The target is a bacterial Gfo/Idh/MocA-like oxidoreductase C-terminal domain-containing protein: MAEGKPIISSSGMRFAKEFAPYHGATHEFGALRTVFATMAKKWETYGIHALESIYPIVGPGFVSVRNTGTYERNVVHLKHSRGIDVVITTTADQIGGSGFITLAGTEGGVTLRSQDTYTAFKAQLESYVGFLRTGTPPVPFAQTRELMQLVIAGIESREAGGAEILLSSFGA

The starting design is a three-helix minibinder of 71 residues: MTIKEIAKKVAKENLELMKEIYGYTEEQLQELIDLANEIVDLLSDDDAAAFLEELREMGEILQKQYEIQNN

In silico complex, binder last:
């Protein structure tokens, strides 16, 4: 069954204007190698903002997640099928530095910042209204499902003492 | 209640949880509610029923996130 309808994420950072120029950035930095992101608060509630921010940049195809941190200080290493290492931290009492993303590749890099989750989520809803009025889909539906799996895998890894969780373990 | 009325109610409940989790203002919440209502109004009844299923699933996740934040 074809799913032509978008799935609405609780974040919306895939629509952050600051990151849009780097969506699909496979050639701007040569081969992308490393992505870092940091967020305040907890992985369960704020990890999705970091994931949503980097997802349109690296694309689908994550392989595994390992969270070697704690409930209050998560350190999440996500491996991507394109050979990209993604590291996301969430820290419950972090005040500064939230919303920073660093992209590093074989031919250059950049550090970006965005903190406005409301505006990004509103843009997601506006994009969906546009889709319903015009029939032009904003994003592939499977991306939201993978993003949710990554959040869950980060929790499972932490609760299993930092064990590597394969995305294939969630089935189809 | 109709499927669309139920979908709007559940969408509003989800957005209220999101306000508490992410710290939206009341004005921001109302803007999001208005957009969600517009989405539901644009859907067919069949698509609204499918959307309602997605909203309920999201609501379960949001409720767990809210409980974690408050513990």
């Amino acid at each position: 069954m074809a799913e032509g309808k978008p799935i609405i994420s609780s974040s919306g950072m895939r629509f952050a204007k600051e990151f849009a120029p780097y969506h699909g950035a496979t050639h701007e930095f040569g081969a992308l190698r490393t992505v870092f992101a940091t967020m305040a608060k907890k992985w369960e509630t704020y990890g999705i903002h970091a994931l949503e921010s980097i997802y349109p940049i690296v694309g689908p195809g994550f392989v595994s997640v390992r969270n070697t941190g704690t409930y209050e200080r998560n350190v999440v290493h996500l491996k991507h099928s394109r050979g990209i290492d993604v590291v996301i931290t969430t820290t419950a009492d972090q005040i500064g530095g939230s919303g920073f993303i660093t992209l590093a590749g074989t031919e250059g890099g950049v550090t970006l910042r965005s903190q406005d989750t409301y505006t990004a989520f509103k843009a997601q809803l506006e994009s969906y209204v546009g889709f319903l009025r015009t029939g032009t889909p904003p994003v592939p539906f499977a991306q939201t499902r993978e993003l949710m799996q990554l959040v869950i895998a980060g929790i499972e890894s932490r609760e299993a003492g930092g064990a590597e969780i394969l995305l294939s373990s969630f089935g189809a | 209640m109709t499927i669309k009325e139920i979908a709007k109610k559940v969408a509003k409940e989800n957005l209220e949880l999101m306000k508490e989790i992410y710290g939206y203002t009341e004005e921001q919440l109302q803007e999001l509610i208005d957009l969600a209502n517009e989405i539901v109004d644009l859907l067919s009844d069949d698509d609204a029923a499918a959307f309602l299923e997605e909203l309920r699933e999201m609501g379960e996740i949001l409720q767990k996130q809210y409980e974690i934040q408050n513990n």

The site centres on a helical face of the target, where Tyr118, Phe121, Leu125, Tyr128, Val129 and Leu132 lie among the charged Lys122, Glu126 and Arg133. Binder helix 2 covers it, with helices 1 and 3 alongside. All structures and outcomes here are computed predictions, untested by experiment. Every mutation is in the binder, and each mutant is built on and compared with the incumbent, the best design so far.

Met18 rests on target Ser10 and Phe121, Ile39 sits amid target Leu125, Tyr128, Val129 and Leu132, and Gln69 grazes target Thr45. True or false: Met18 to Ile, Ile39 to Tyr and Gln69 to Tyr would cost predicted binding. True, and no reliable pose emerges. Tyrosine may overfill the hydrophobic patch.

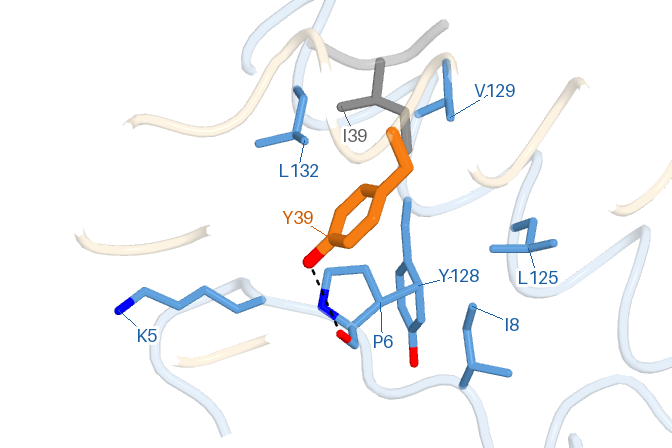
Ile39 to Tyr near target Leu125, Tyr128, Val129 and Leu132, with the old side chain gray, the new orange and the target blue. Only one of the repeated predictions is pictured each time, with dashes for its possible hydrogen bonds; a bond that most other predictions lack is treated as absent in the text.

Met18 lies on target Ser10 and Phe121, and Gln28 on target Tyr118. Should Met18 to Thr with Gln28 to Tyr be considered a predicted gain of binding? No, it is a large loss, with no dependable pose. Short, polar threonine may cover the phenylalanine poorly.

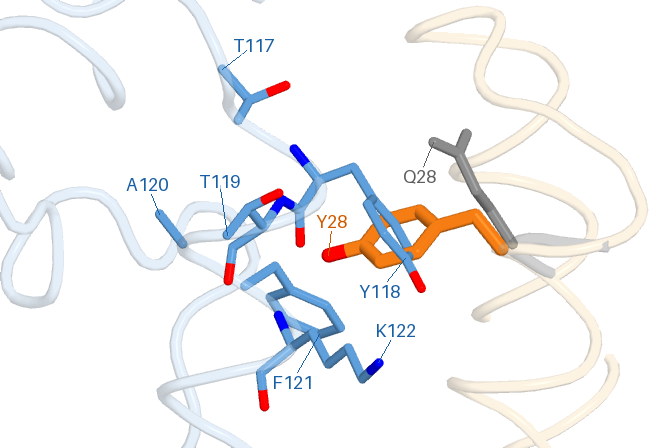
Gln28 to Tyr, overlaid on the incumbent's pose near target Tyr118.

Tyr22 hydrogen-bonds to target Thr45's backbone, Leu32 nestles among target Tyr118, Phe121, Lys122 and Leu125, and Glu38 pairs with target Arg133. If Tyr22 to Thr, Leu32 to Trp and Glu38 to Asp were made, would predicted binding suffer? Yes, badly, leaving no credible pose. Tryptophan is plausibly too big for so enclosed a position.

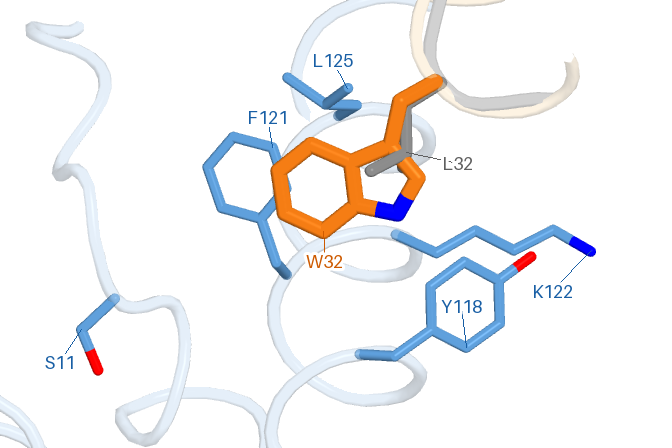
Leu32 to Trp, overlaid on the incumbent's pose near target Tyr118, Phe121 and Leu125.

In helix 3, Ile61 brushes target Met148 and Lys64 has no lasting contact. Is predicted binding lower or higher after Ile61 to Phe and Lys64 to Arg? Higher, and this becomes the incumbent. Phe61 packs against target Thr45, which Arg64 skims, while Tyr22 leaves target Tyr46 and His49. The ring may give helix 3 a broader foothold.

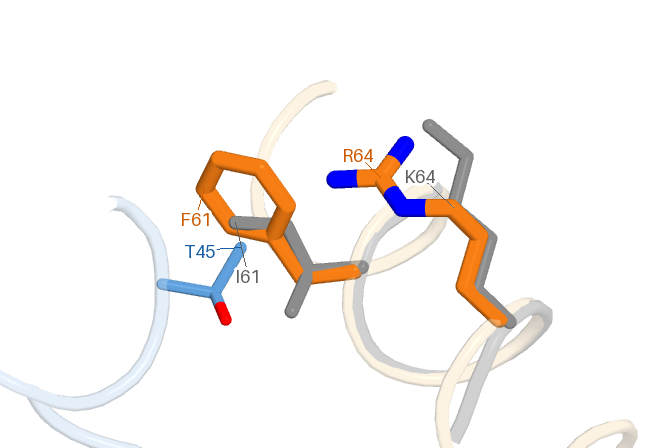
Ile61 to Phe and Lys64 to Arg by target Thr45, with the old binder overlaid on the new pose.

Leu35 covers target Leu125 and Glu126, and Met58 meets target Ile8. True or false: Leu35 to Gln and Met58 to Leu would weaken predicted binding. True. Gln35 keeps only Leu125, and Leu58 merely grazes target Tyr46. A polar amide probably suits the greasy face less well.

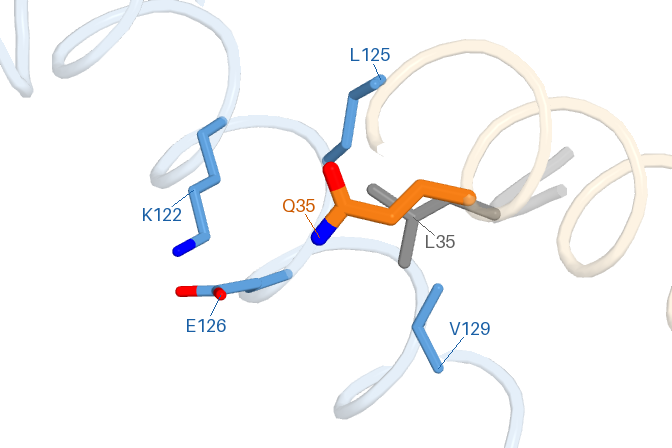
Leu35 to Gln near target Leu125 and Glu126.

Glu31 hydrogen-bonds to target Tyr118 and pairs with target Lys122, while Glu54 brushes target Lys5. Should Glu31 to Asp with Glu54 to Gln count as a predicted gain? No, it is neutral. The shorter acid keeps both bonds, which likely suffices, and Gln54 stays peripheral.

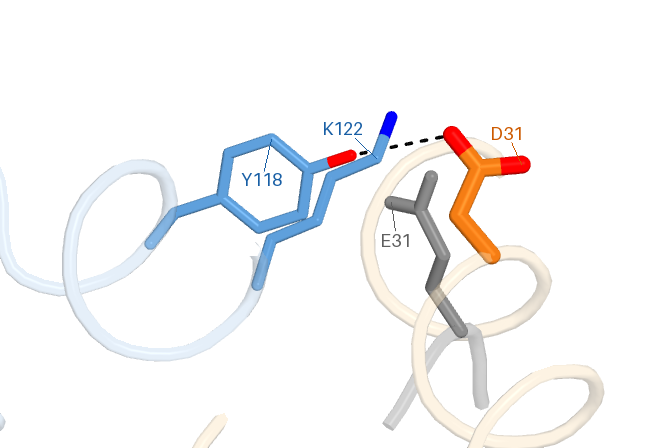
Glu31 to Asp beside target Tyr118 and Lys122.

Glu31 holds those same bonds, and Phe51 leans on target Tyr128. If Glu31 to Gln and Phe51 to Met were made, would predicted binding suffer? No, it holds steady. Gln31 keeps only the hydrogen bond, and Met51 settles on target Ile8. The salt bridge appears dispensable here.

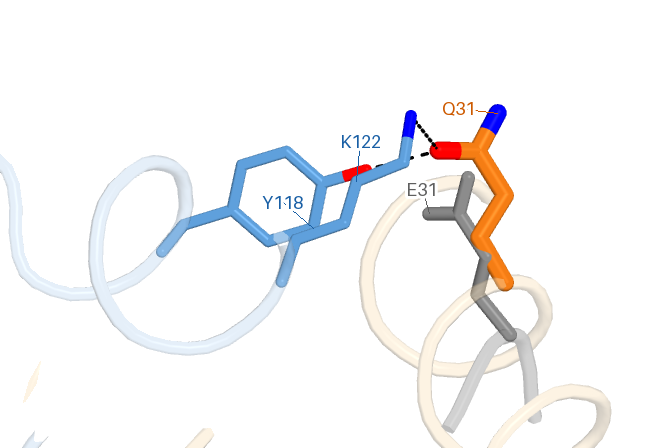
Glu31 to Gln beside target Tyr118 and Lys122.

Met18 touches target Phe121, Leu35 target Leu125, and Glu38 target Val129 and Arg133. Is predicted binding lower or higher after Met18 to Phe, Leu35 to Ala and Glu38 to Pro? Far lower, with no trustworthy pose. Alanine removes hydrophobic bulk, and proline likely disrupts helix 2.

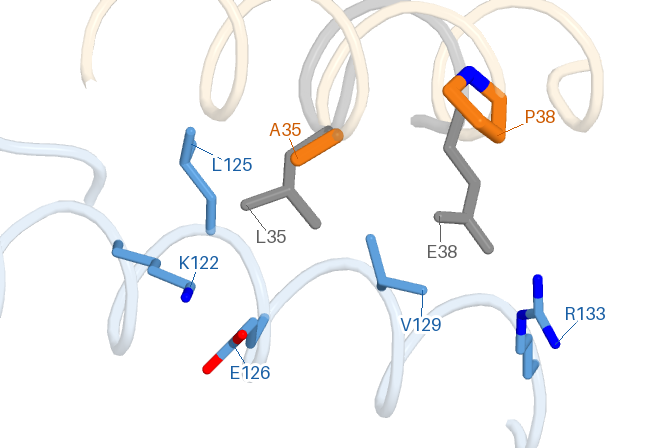
Leu35 to Ala and Glu38 to Pro, overlaid on the incumbent's pose near target Leu125 and Arg133.

Phe51 contacts target Tyr128, and Arg64 skims target Thr45. True or false: Phe51 to Val and Arg64 to Thr would cost predicted binding. False; it is retained. Val51 just reaches target Ile8 and Thr64 makes no stable contact, suggesting neither position bears much load in this incumbent.

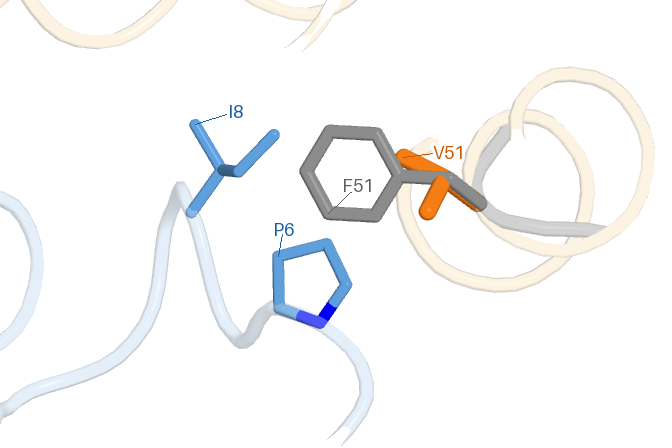
Phe51 to Val near target Pro6 and Ile8, with the old binder overlaid on the new pose.

Neither Ala50 nor Glu57, both in helix 3, steadily touches the target. Should Ala50 to Ile with Glu57 to Asp be considered a predicted gain? Yes, and it becomes the incumbent. Asp57 forms a salt bridge with target Lys41, and Phe61 gains target Ala40. The charge pair is the likelier cause, since Ile50 stays off the interface.

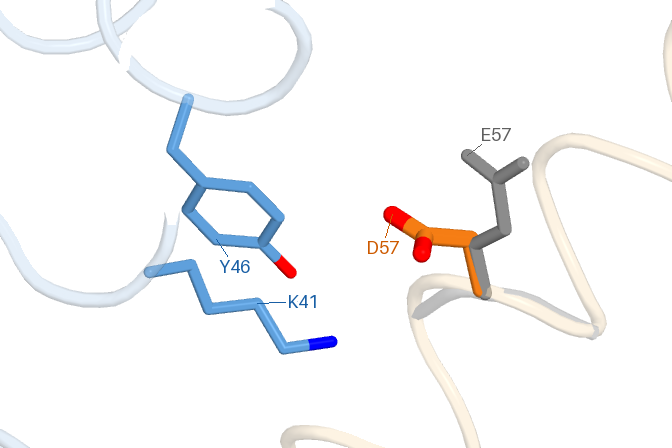
Glu57 to Asp near target Lys41 and Tyr46, with the old binder overlaid on the new pose.

Met58 now spans target Ile8, Ser9 and Ser10, while Gln65 has no firm contact. If Met58 to Asp and Gln65 to Met were made, would predicted binding suffer? No, it holds level. Asp58 pairs with target Lys41 and hydrogen-bonds to target Tyr46, and Met65 meets target Ile95. These gains may just offset the lost packing and a broken salt bridge from Asp47 to target Lys5.

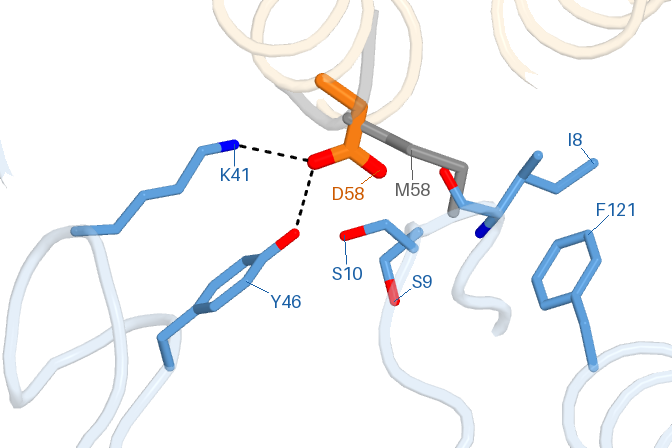
Met58 to Asp among target Ile8, Ser10, Lys41 and Tyr46.

Ile39 fills the patch between target Leu125 and Leu132, and Leu42 lies on target Leu132 and Arg133. Is predicted binding lower or higher after Ile39 to Phe and Leu42 to Trp? Much lower. Trp42 keeps its neighbours, but Phe39 loses Leu125 and the binder's Leu43 leaves Leu132. The rings may prop helix 2 away.

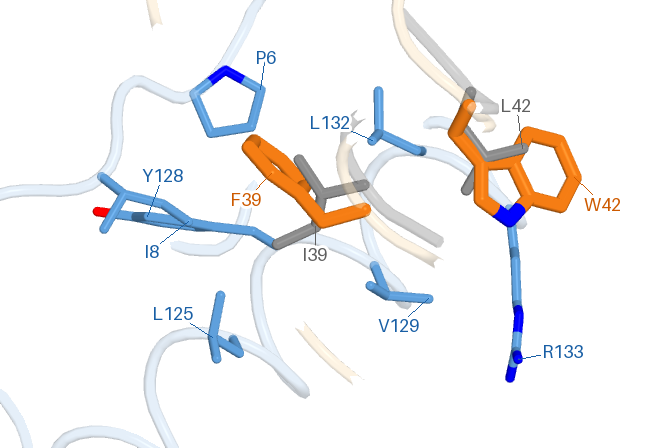
Ile39 to Phe and Leu42 to Trp near target Leu125, Leu132 and Arg133.

Gln28 rests on target Tyr118, while Arg64 now hydrogen-bonds to target Asp93's backbone and lies against target Ile95. True or false: Gln28 to Ile and Arg64 to Lys would reduce predicted binding. True, sharply, and no convincing pose remains. Position 64 tolerated threonine before it had these contacts, so either mutation could be responsible.

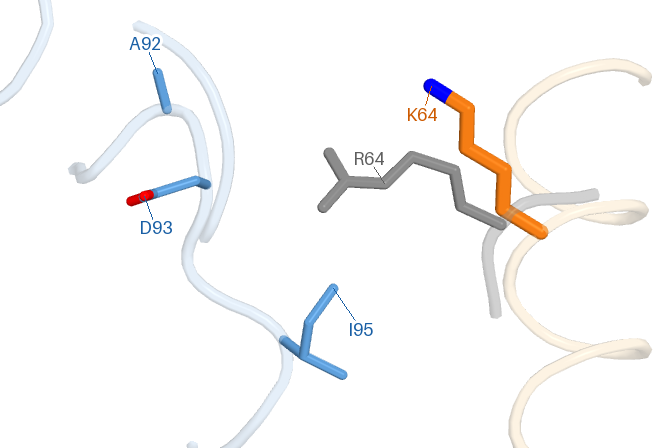
Arg64 to Lys near target Asp93 and Ile95.

Leu42 sits on target Leu132 and Arg133, and Glu60 has no steady partner. Should Leu42 to Tyr with Glu60 to Ala count as a predicted gain? No, it loses binding. Tyr42 keeps both contacts and Ala60 adds none, but Leu43 again leaves Leu132, suggesting that a ring crowds this corner.

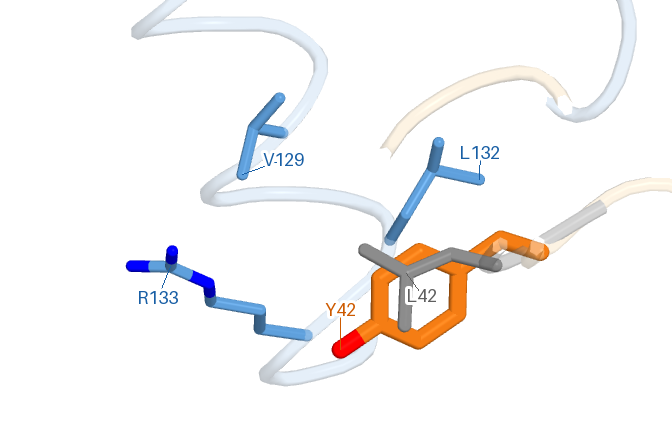
Leu42 to Tyr beside target Leu132 and Arg133.

Tyr22 now touches target Thr117, Leu42 target Leu132 and Arg133, and Asp47 pairs with target Lys5. If Tyr22 to Phe, Leu42 to Glu and Asp47 to Glu were made, would predicted binding suffer? Yes, severely. Phe22 keeps its contact and Glu42 gains a salt bridge to Arg133, but Glu47 loses Lys5. Placing charge against hydrophobic Leu132 may cost more than the bridge repays.

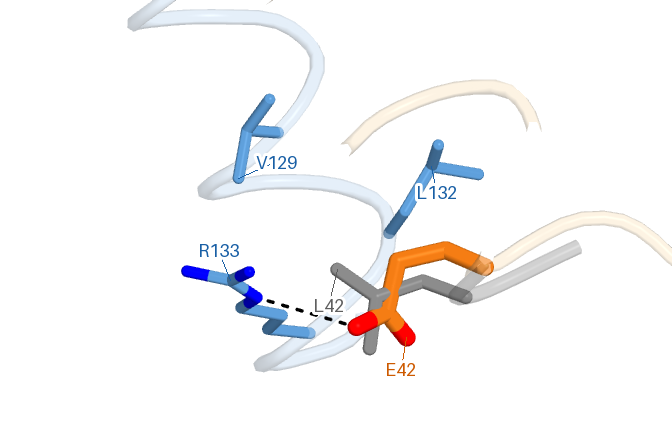
Leu42 to Glu beside target Leu132 and Arg133.

Leu15 in helix 1 meets target Phe121, and Phe61 now covers target Ala40, Lys41 and Tyr46. Is predicted binding lower or higher after Leu15 to Pro and Phe61 to Ile? Far lower. Pro15 loses its contact and Ile61 keeps only Tyr46. Proline probably distorts helix 1, while isoleucine covers less surface than the ring.

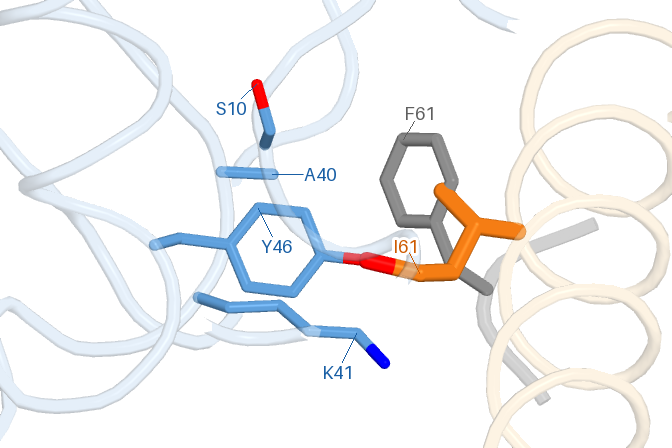
Phe61 to Ile near target Ala40, Lys41 and Tyr46.

Glu20 in helix 1 and Leu29 in helix 2 lack steady target contacts, while Met58 spans target Ile8 to Ser10. True or false: Glu20 to Ala, Leu29 to Ala and Met58 to Asp would cost predicted binding. False; it gains, and becomes the incumbent. Asp58 again engages target Lys41 and Tyr46, while Ile39 gains target Ile8 and Phe61 target Ile95. Asp58 was neutral alongside Met65, so the alanines, though off the interface, may contribute, or Met65 may have masked a benefit.

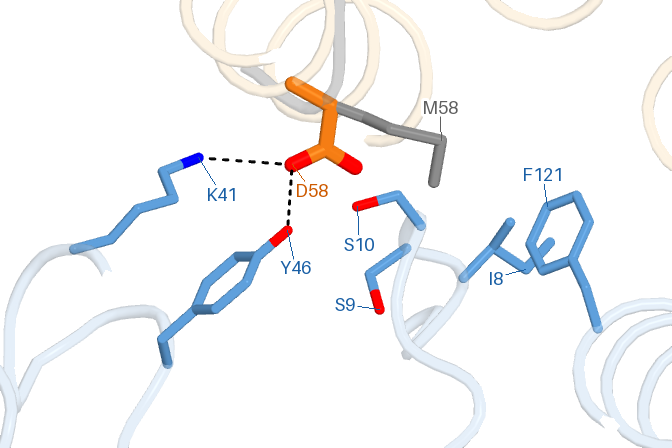
Met58 to Asp among target Ile8, Ser10, Lys41 and Tyr46.

Asp46 in helix 3 has no lasting contact, and Glu54 brushes target Pro6 and Ile8. Should Asp46 to Glu with Glu54 to Arg be considered a predicted gain? No, it is neutral. Glu46 stays free and Arg54 only grazes target Ile7 and Ile8, so even a reversed charge seems to matter little here.

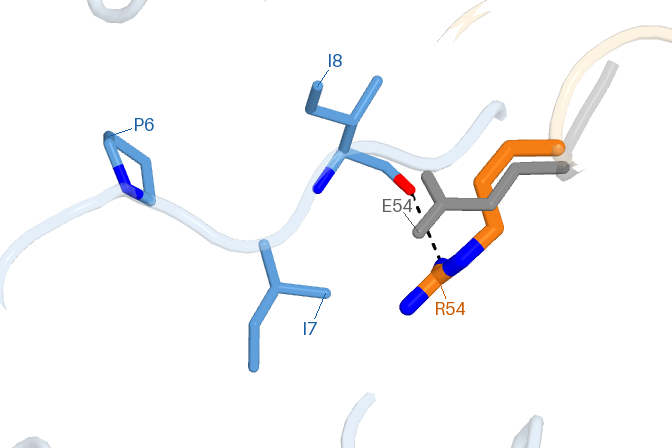
Glu54 to Arg near target Pro6, Ile7 and Ile8.

The best design carries Glu20 to Ala, Leu29 to Ala, Ala50 to Ile, Glu57 to Asp, Met58 to Asp, Ile61 to Phe and Lys64 to Arg. It is predicted to bind far better than the start, with a confidently modelled interface: MTIKEIAKKVAKENLELMKAIYGYTEEQAQELIDLANEIVDLLSDDDAAIFLEELRDDGEFLQRQYEIQNN

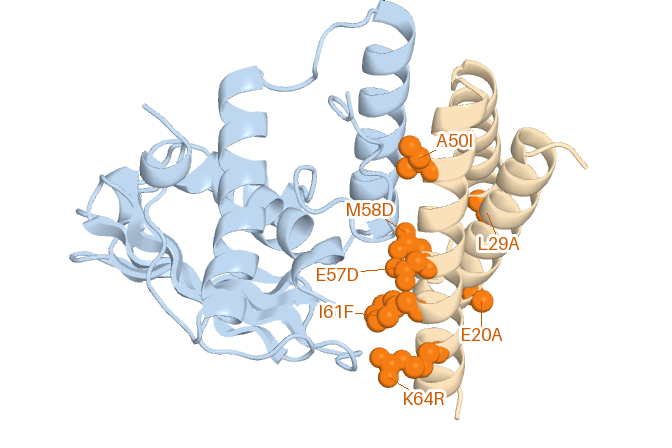
The final complex, target pale blue and binder pale orange, with side chains changed from the start as orange spheres.

The predictions favor aliphatic side chains on the target's helical face: binder Leu15 and Met18 on target Phe121, and binder Leu32, Leu35, Ile39, Leu42 and Leu43 along target Phe121 to Leu132. At the rim, they favor keeping binder Gln28 and a hydrogen-bonding residue at 31 by target Tyr118, and binder Glu38 opposite target Arg133. In helix 3, they favor aspartates at 57 and 58 facing target Lys41, phenylalanine at 61 over target Ala40 and Ile95, and arginine at 64. Binder positions 46, 51 and 54 look tolerant. Because mutations came in groups, individual credit is uncertain, but the predictions argue against rings at binder positions 32, 39 and 42, polar or charged replacements at 18, 35 and 42, and proline within the helices.